# Substitutions in a minibinder against a DUF222 protein

The target is a DUF222 domain-containing protein from Pseudoglutamicibacter, possibly a single domain of it.

Target sequence: MLFLTPEHARSIYASTCRIQGEGTPERALARQTLTAAKIHALITREAANGATVTPEQADALAGVLQGVAK

Starting binder: SEYERKVRKARRLLRGVRRAGKISEGLYRRIRRFLNSNPPAEAAARFHPENLPEFERLSRKSPQMKELEAVILSIILVLAEAAAAEAAASA

The two are predicted to dock like this:
Amino acid sequence: MLFLTPEHARSIYASTCRIQGEGTPERALARQTLTAAKIHALITREAANGATVTPEQADALAGVLQGVAK
Amino acid sequence: SEYERKVRKARRLLRGVRRAGKISEGLYRRIRRFLNSNPPAEAAARFHPENLPEFERLSRKSPQMKELEAVILSIILVLAEAAAAEAAASA
Repeated sequence: MLFLTPEHARSIYASTCRIQGEGTPERALARQTLTAAKIHALITREAANGATVTPEQADALAGVLQGVAK
Repeated sequence: SEYERKVRKARRLLRGVRRAGKISEGLYRRIRRFLNSNPPAEAAARFHPENLPEFERLSRKSPQMKELEAVILSIILVLAEAAAAEAAASA
């Protein structure tokens, strides 16, 4: 399983914006993919540094993330 | 599936631009290799069309190459979304 890196996703988003018109599903998905890549990269970096959260904190963050799922 | 339908469309477009002489053999083979990759999610993470100046240059000049690029970008995005969904199901 692979998320795109933020750099790759940003470039895909830029290219998609060049090709697709505003409000198209392709641009929306490319923007969402960039957002997911940034969040994934942050979490991955923190975990690689040994960072943890409590179970209660993890539940709260999951809830926040579900709130932006569209 | 939507992924399979897009790959079939990309293959048709790729053959068309090759037959019309609108793409170099090197770029043709690189795109074909991507479309035939297994596992496709890992291929999407490593295929960087933005780093292929010939592809971008041709896409700006040729409607057929632009259509091919649009489908290729869409495939990458669908695979990234599928990988995220797979990870969520495993959590």

Every structure and binding effect described here is computed, not measured.

## Round 1: Glu69→Gln, Ala83→Val, Ala87→Trp

Problem: The starting binder is the first reference. In its fourth helix, Glu69 forms a salt bridge with target Arg18 and touches Ile19, while Ala83 and Ala87 meet target Leu2 and Met1. What do these substitutions do?

Solution: The variant ranks far lower and cannot be placed reliably. Lost charge pairing or added bulk could be responsible.

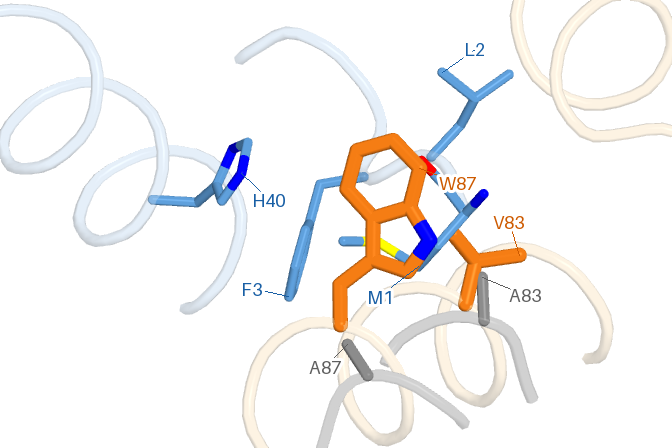
Ala87→Trp and Ala83→Val overlaid on the earlier pose near target Met1, Leu2 and Phe3, with old side chains gray, new ones orange and target residues blue. Dashes in these pictures mark polar contacts in a single prediction; some don't hold up in repeat predictions, and the text doesn't count them.

## Round 2: Glu56→Tyr, Ala70→His, Ala83→Asn

Problem: Binder Glu56 grazes target Arg18, Ala70 grazes target Ile19 and Gln20, and Ala83 meets target Leu2. How do larger residues fare?

Solution: The calculation strongly disfavors them. No dependable pose emerges, and no single substitution can be blamed.

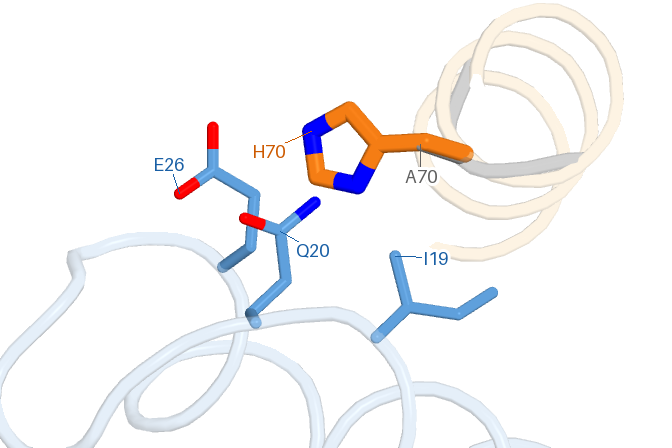
Ala70→His overlaid on the earlier pose near target Ile19, Gln20 and Glu26.

## Round 3: Ala45→Asn

Problem: In the binder's third helix, Ala45 touches target Leu2 and makes a backbone hydrogen bond to target His8. What does an amide side chain change?

Solution: Predicted affinity falls sharply, and the placement becomes uncertain. Asparagine may be too large or polar for this close approach.

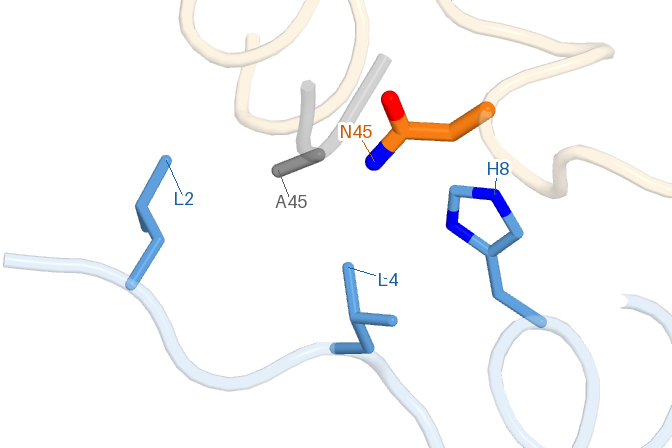
Ala45→Asn overlaid on the earlier pose near target Leu2, Leu4 and His8.

## Round 4: Glu42→Phe, Pro49→Tyr, Glu69→Met

Problem: Binder Glu42 skims target Leu2, Pro49 rests against target Ile12, and Glu69 pairs with target Arg18. What happens when all three change?

Solution: The variant ranks far higher and becomes the reference. The pose shifts: Tyr49 lies against target Glu7, His8 and Ser11, hydrogen-bonding to Glu7, while Phe42 meets target Met1. Met69 gives up the salt bridge. Tyrosine's broad ring and hydroxyl plausibly help, though their effect is not isolated.

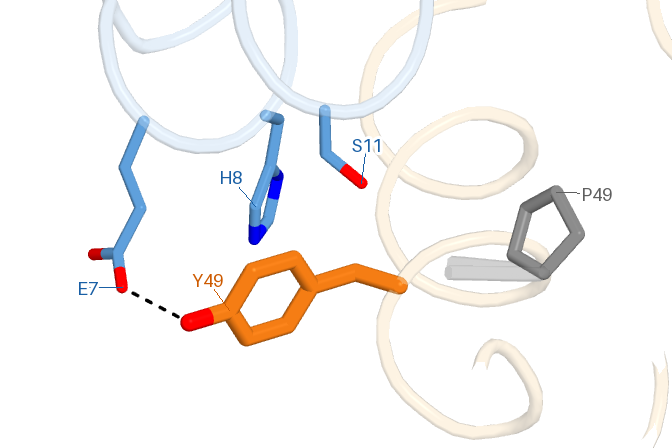
Pro49→Tyr near target Glu7, His8 and Ser11, with the old binder overlaid on the new pose.

## Round 5: Tyr49→Asp, Leu52→Ile

Problem: Binder Tyr49 covers target Glu7, His8 and Ser11, while Leu52 brushes target Ser11 and Ser15. How does this pair compare?

Solution: It ranks worse. Asp49 only hydrogen-bonds to target Ser11, and Ile52 stays peripheral. Losing the ring's coverage is a likely cost.

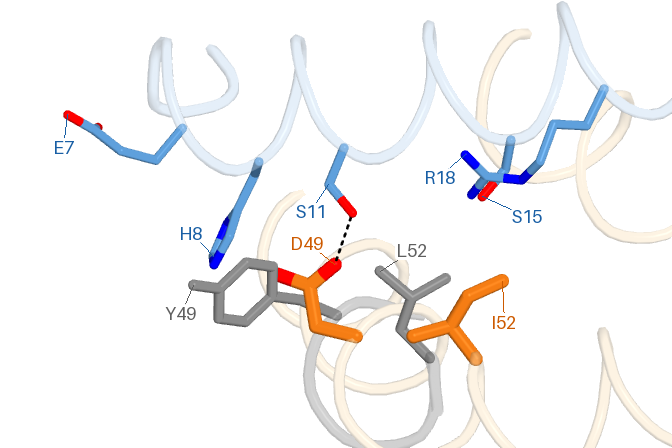
Tyr49→Asp and Leu52→Ile near target Glu7, His8, Ser11, Ser15 and Arg18.

## Round 6: Arg46→Tyr

Problem: Binder Arg46 now leans against target His8. What does an aromatic ring do here?

Solution: The variant is predicted to bind much more weakly, with no trustworthy pose. A rigid ring may fit poorly where a flexible chain can adapt.

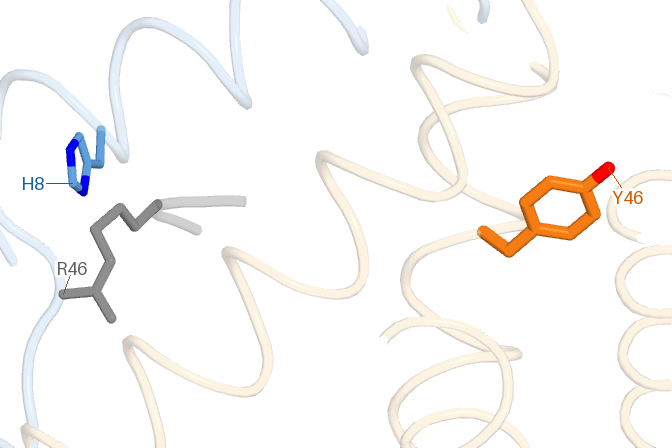
Arg46→Tyr overlaid on the earlier pose near target His8.

## Round 7: Phe42→Glu, Ala84→Glu

Problem: Binder Phe42 touches target Met1, and Ala84 has no consistent partner in this pose. What do two glutamates bring?

Solution: The calculation favors them, and both carry forward. Glu42 still meets target Met1 and hydrogen-bonds to His8 and the Thr5 backbone, while Glu84 reaches target Phe3. Either could contribute.

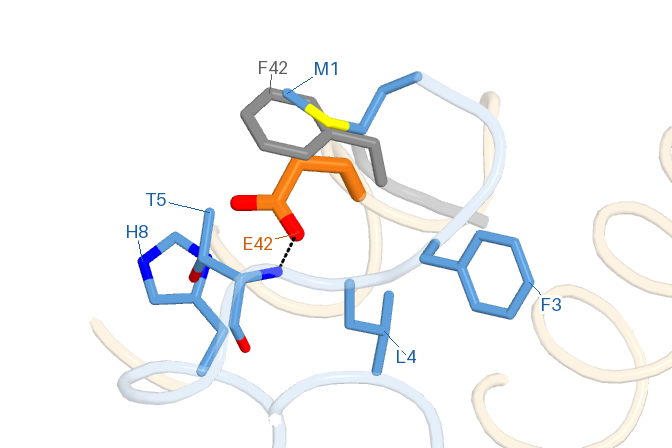
Phe42→Glu near target Met1, Phe3, Leu4, Thr5 and His8.

## Round 8: Glu42→Ile

Problem: Binder Glu42 touches target Met1 and hydrogen-bonds to Thr5 and His8. How does a branched hydrocarbon compare?

Solution: Predicted affinity falls. Ile42 keeps only the contact with target Met1, suggesting that the carboxylate's hydrogen bonds matter.

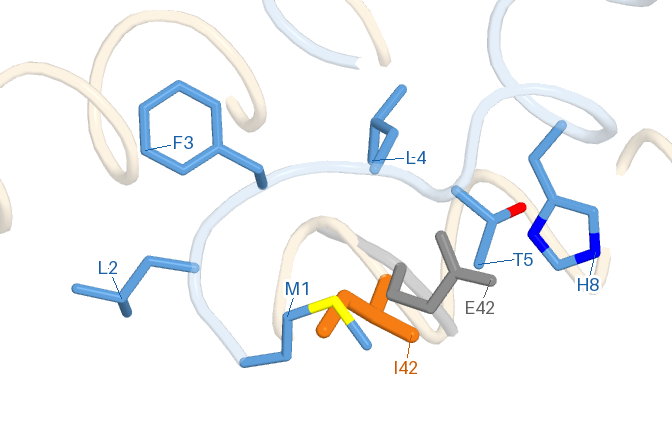
Glu42→Ile near target Met1, Thr5 and His8.

## Round 9: Tyr49→Met, Leu73→Ala

Problem: Binder Tyr49 spans target Glu7, His8 and Ser11, and Leu73 sits against target Ile12 and Ser15. What follows from shrinking both?

Solution: The variant ranks far worse, its position unresolved. Removing packing from both interface helices may leave too little to hold it.

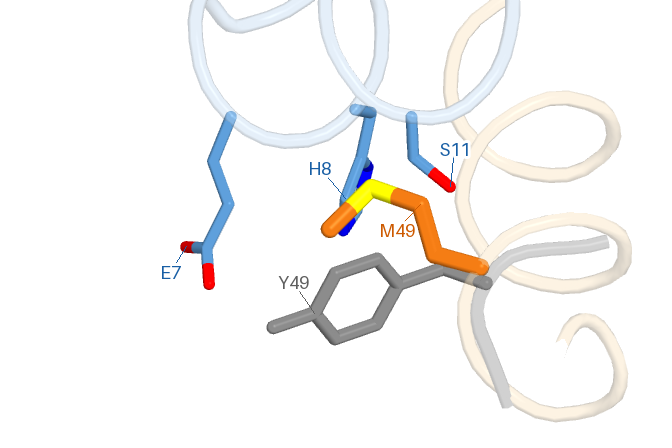
Tyr49→Met overlaid on the earlier pose near target Glu7, His8 and Ser11.

## Round 10: Met69→Glu

Problem: Binder Met69 only brushes target Ile19. What does the original glutamate do in this setting?

Solution: The variant is predicted to bind more tightly and becomes the reference. Glu69 regains the salt bridge with target Arg18 and rests against Ile19, probably explaining the gain. Round 4 thus seems to have advanced despite its methionine.

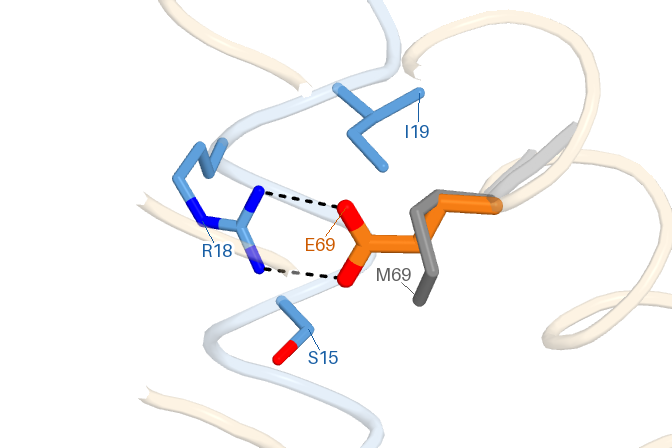
Met69→Glu near target Ser15, Arg18 and Ile19.

## Round 11: Arg46→Lys, Glu69→Ile, Glu84→Lys

Problem: Binder Arg46 touches target His8, Glu69 pairs with target Arg18, and Glu84 meets target Phe3. How does a more positive binder fare?

Solution: It ranks much lower. Both lysines keep their predecessors' partners, but Ile69 touches only target Ile19. The missing salt bridge probably accounts for part of the drop.

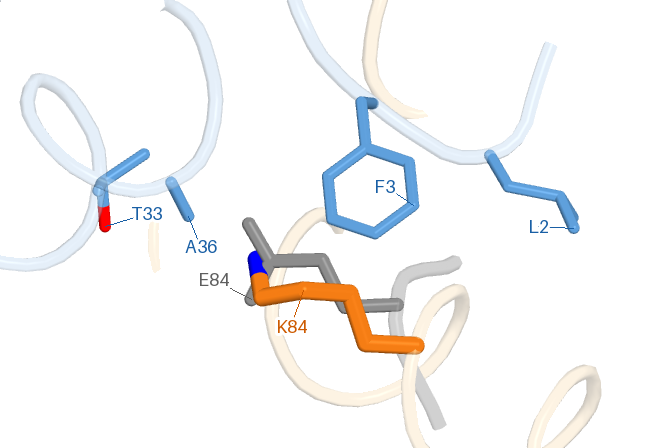
Glu84→Lys near target Leu2, Phe3, Thr33 and Ala36.

## Round 12: Ala70→Glu, Leu73→Val

Problem: Binder Ala70 skims target Ile19 and Gln20, while Leu73 nestles against target Ile12 and Ser15. What if one grows and the other shrinks?

Solution: Predicted affinity falls steeply. Glu70 gains a hydrogen bond to target Gln20, but Val73 scarcely reaches target Ile12, Ser15 and Thr16. Lost central packing may outweigh the new bond, although Glu70 could itself be harmful.

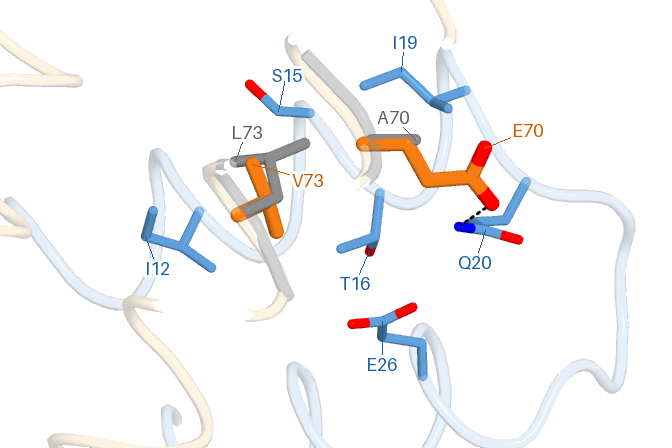
Leu73→Val and Ala70→Glu near target Ile12, Ser15, Thr16, Ile19 and Gln20.

## Round 13: Glu69→Leu

Problem: Binder Glu69 engages target Arg18 and Ile19. How does a nonpolar residue of similar size perform?

Solution: The calculation disfavors it. Leu69 still contacts target Ile19 but cannot pair with Arg18, again pointing to the value of the negative charge.

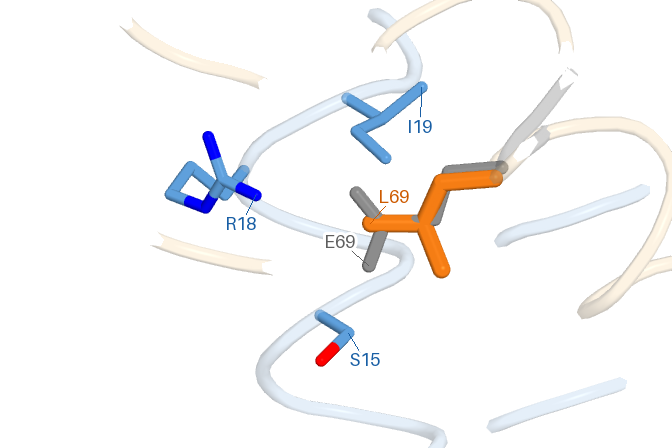
Glu69→Leu near target Ser15, Arg18 and Ile19.

## Round 14: Arg46→Glu

Problem: Binder Arg46 lies against target His8. What does reversing its charge do?

Solution: The ranking is essentially unchanged, and Arg46 stays. Glu46 also touches target His8, so flexibility may matter more here than charge.

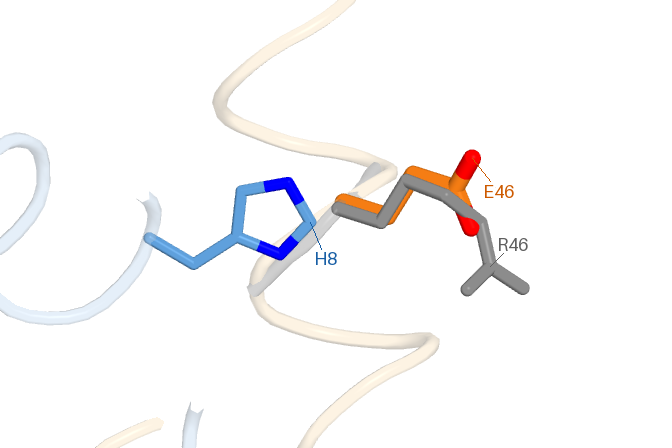
Arg46→Glu near target His8.

## Round 15: Tyr49→Arg

Problem: Binder Tyr49 hydrogen-bonds to target Glu7 and covers His8 and Ser11. How does a positive residue compare?

Solution: The variant is predicted to bind more weakly. Arg49 forms a salt bridge with target Glu7 but loses His8 and Ser11. Charge pairing apparently cannot replace the ring's broader fit.

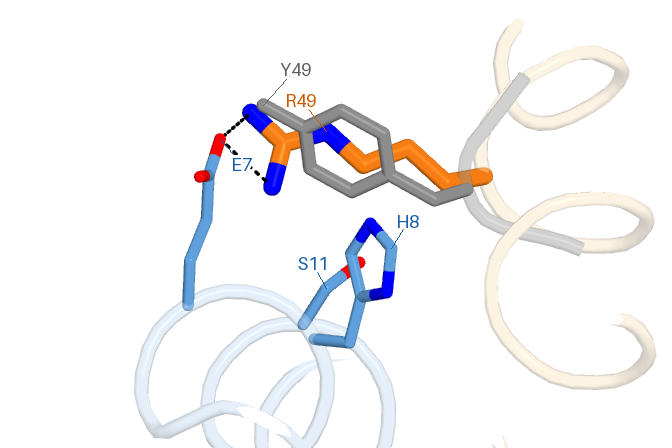
Tyr49→Arg near target Glu7, His8 and Ser11.

## Round 16: Glu84→Leu

Problem: Binder Glu84 rests against target Phe3. What does a hydrophobic side chain change?

Solution: Predicted affinity holds about level, and Glu84 stays. Leu84 also meets target Phe3, suggesting that this contact needs no charge.

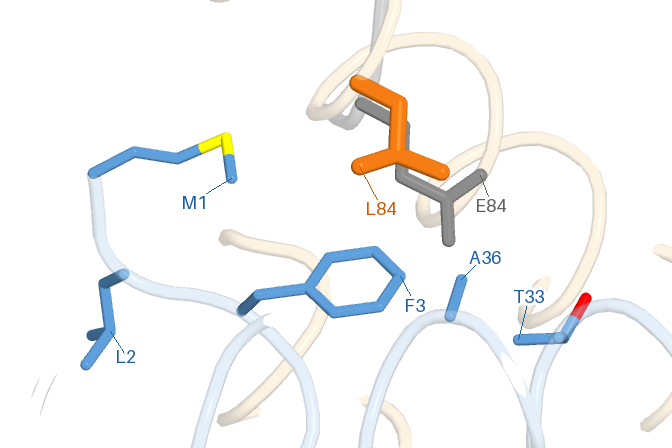
Glu84→Leu near target Leu2, Phe3, Thr33 and Ala36.

## Round 17: Tyr49→Glu, Glu84→Ala

Problem: Binder Tyr49 lies across target Glu7, His8 and Ser11, and Glu84 touches target Phe3. How do these smaller residues fare?

Solution: They rank lower. Glu49 only hydrogen-bonds to target His8, and Ala84 just brushes target Leu2 and Phe3. Reduced packing at either site could explain it.

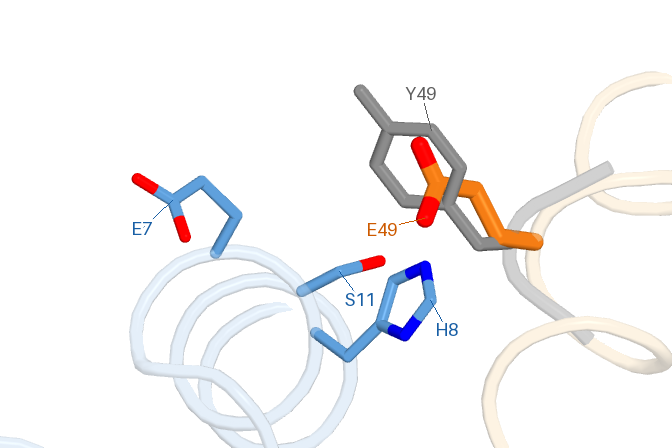
Tyr49→Glu near target Glu7, His8 and Ser11.

## Round 18: Ala45→Leu, Tyr49→Ile

Problem: Binder Ala45 sits among target Leu4, His8 and Ile12, near Tyr49's contacts with target Glu7, His8 and Ser11. What do two aliphatic substitutions do?

Solution: The variant ranks far worse and has no reliable placement. Leucine may crowd the alanine's niche, while isoleucine lacks tyrosine's ring and hydroxyl.

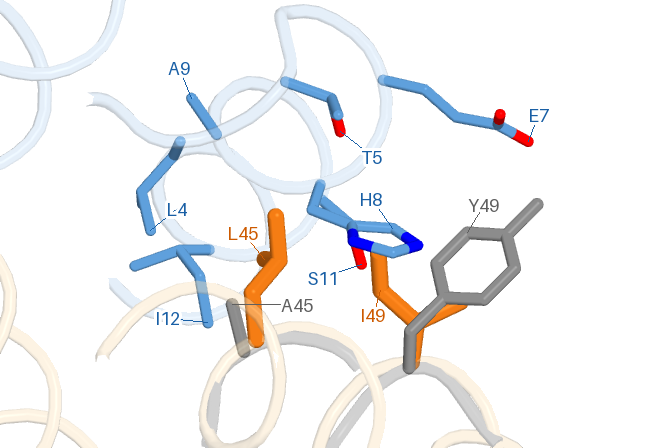
Ala45→Leu and Tyr49→Ile overlaid on the earlier pose near target Leu4, Glu7, His8, Ser11 and Ile12.

## What this target wants

The best design is the reference from round 10. It differs from the start only by Pro49→Tyr and Ala84→Glu, ranks far higher, and has a confidently predicted interface.

Final binder: SEYERKVRKARRLLRGVRRAGKISEGLYRRIRRFLNSNPPAEAAARFHYENLPEFERLSRKSPQMKELEAVILSIILVLAEAAEAEAAASA

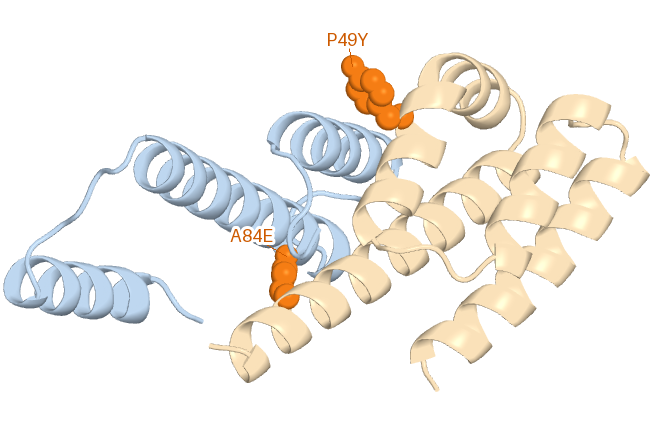
The final complex, with the target pale blue, the binder pale orange and side chains that differ from the start as orange spheres.

On the binder's third helix, the predictions favor glutamate at 42 to hydrogen-bond with target Thr5 and His8, a small alanine at 45, and tyrosine at 49 across target Glu7, His8 and Ser11. Position 46 accepts flexible arginine or glutamate.

On the fourth helix, they favor glutamate at 69 opposite target Arg18, and glutamate or leucine at 84 against target Phe3. Leucine at 73 appears worth keeping against target Ile12, though it is only ever changed alongside another residue. Binder Ile76 and Leu77 also cover target Ile12 but are untested.

The predictions argue against enlarging binder position 45, putting tyrosine at 46, making 42 or 69 nonpolar, and trading the broad packing of Tyr49 for a lone salt bridge or hydrogen bond.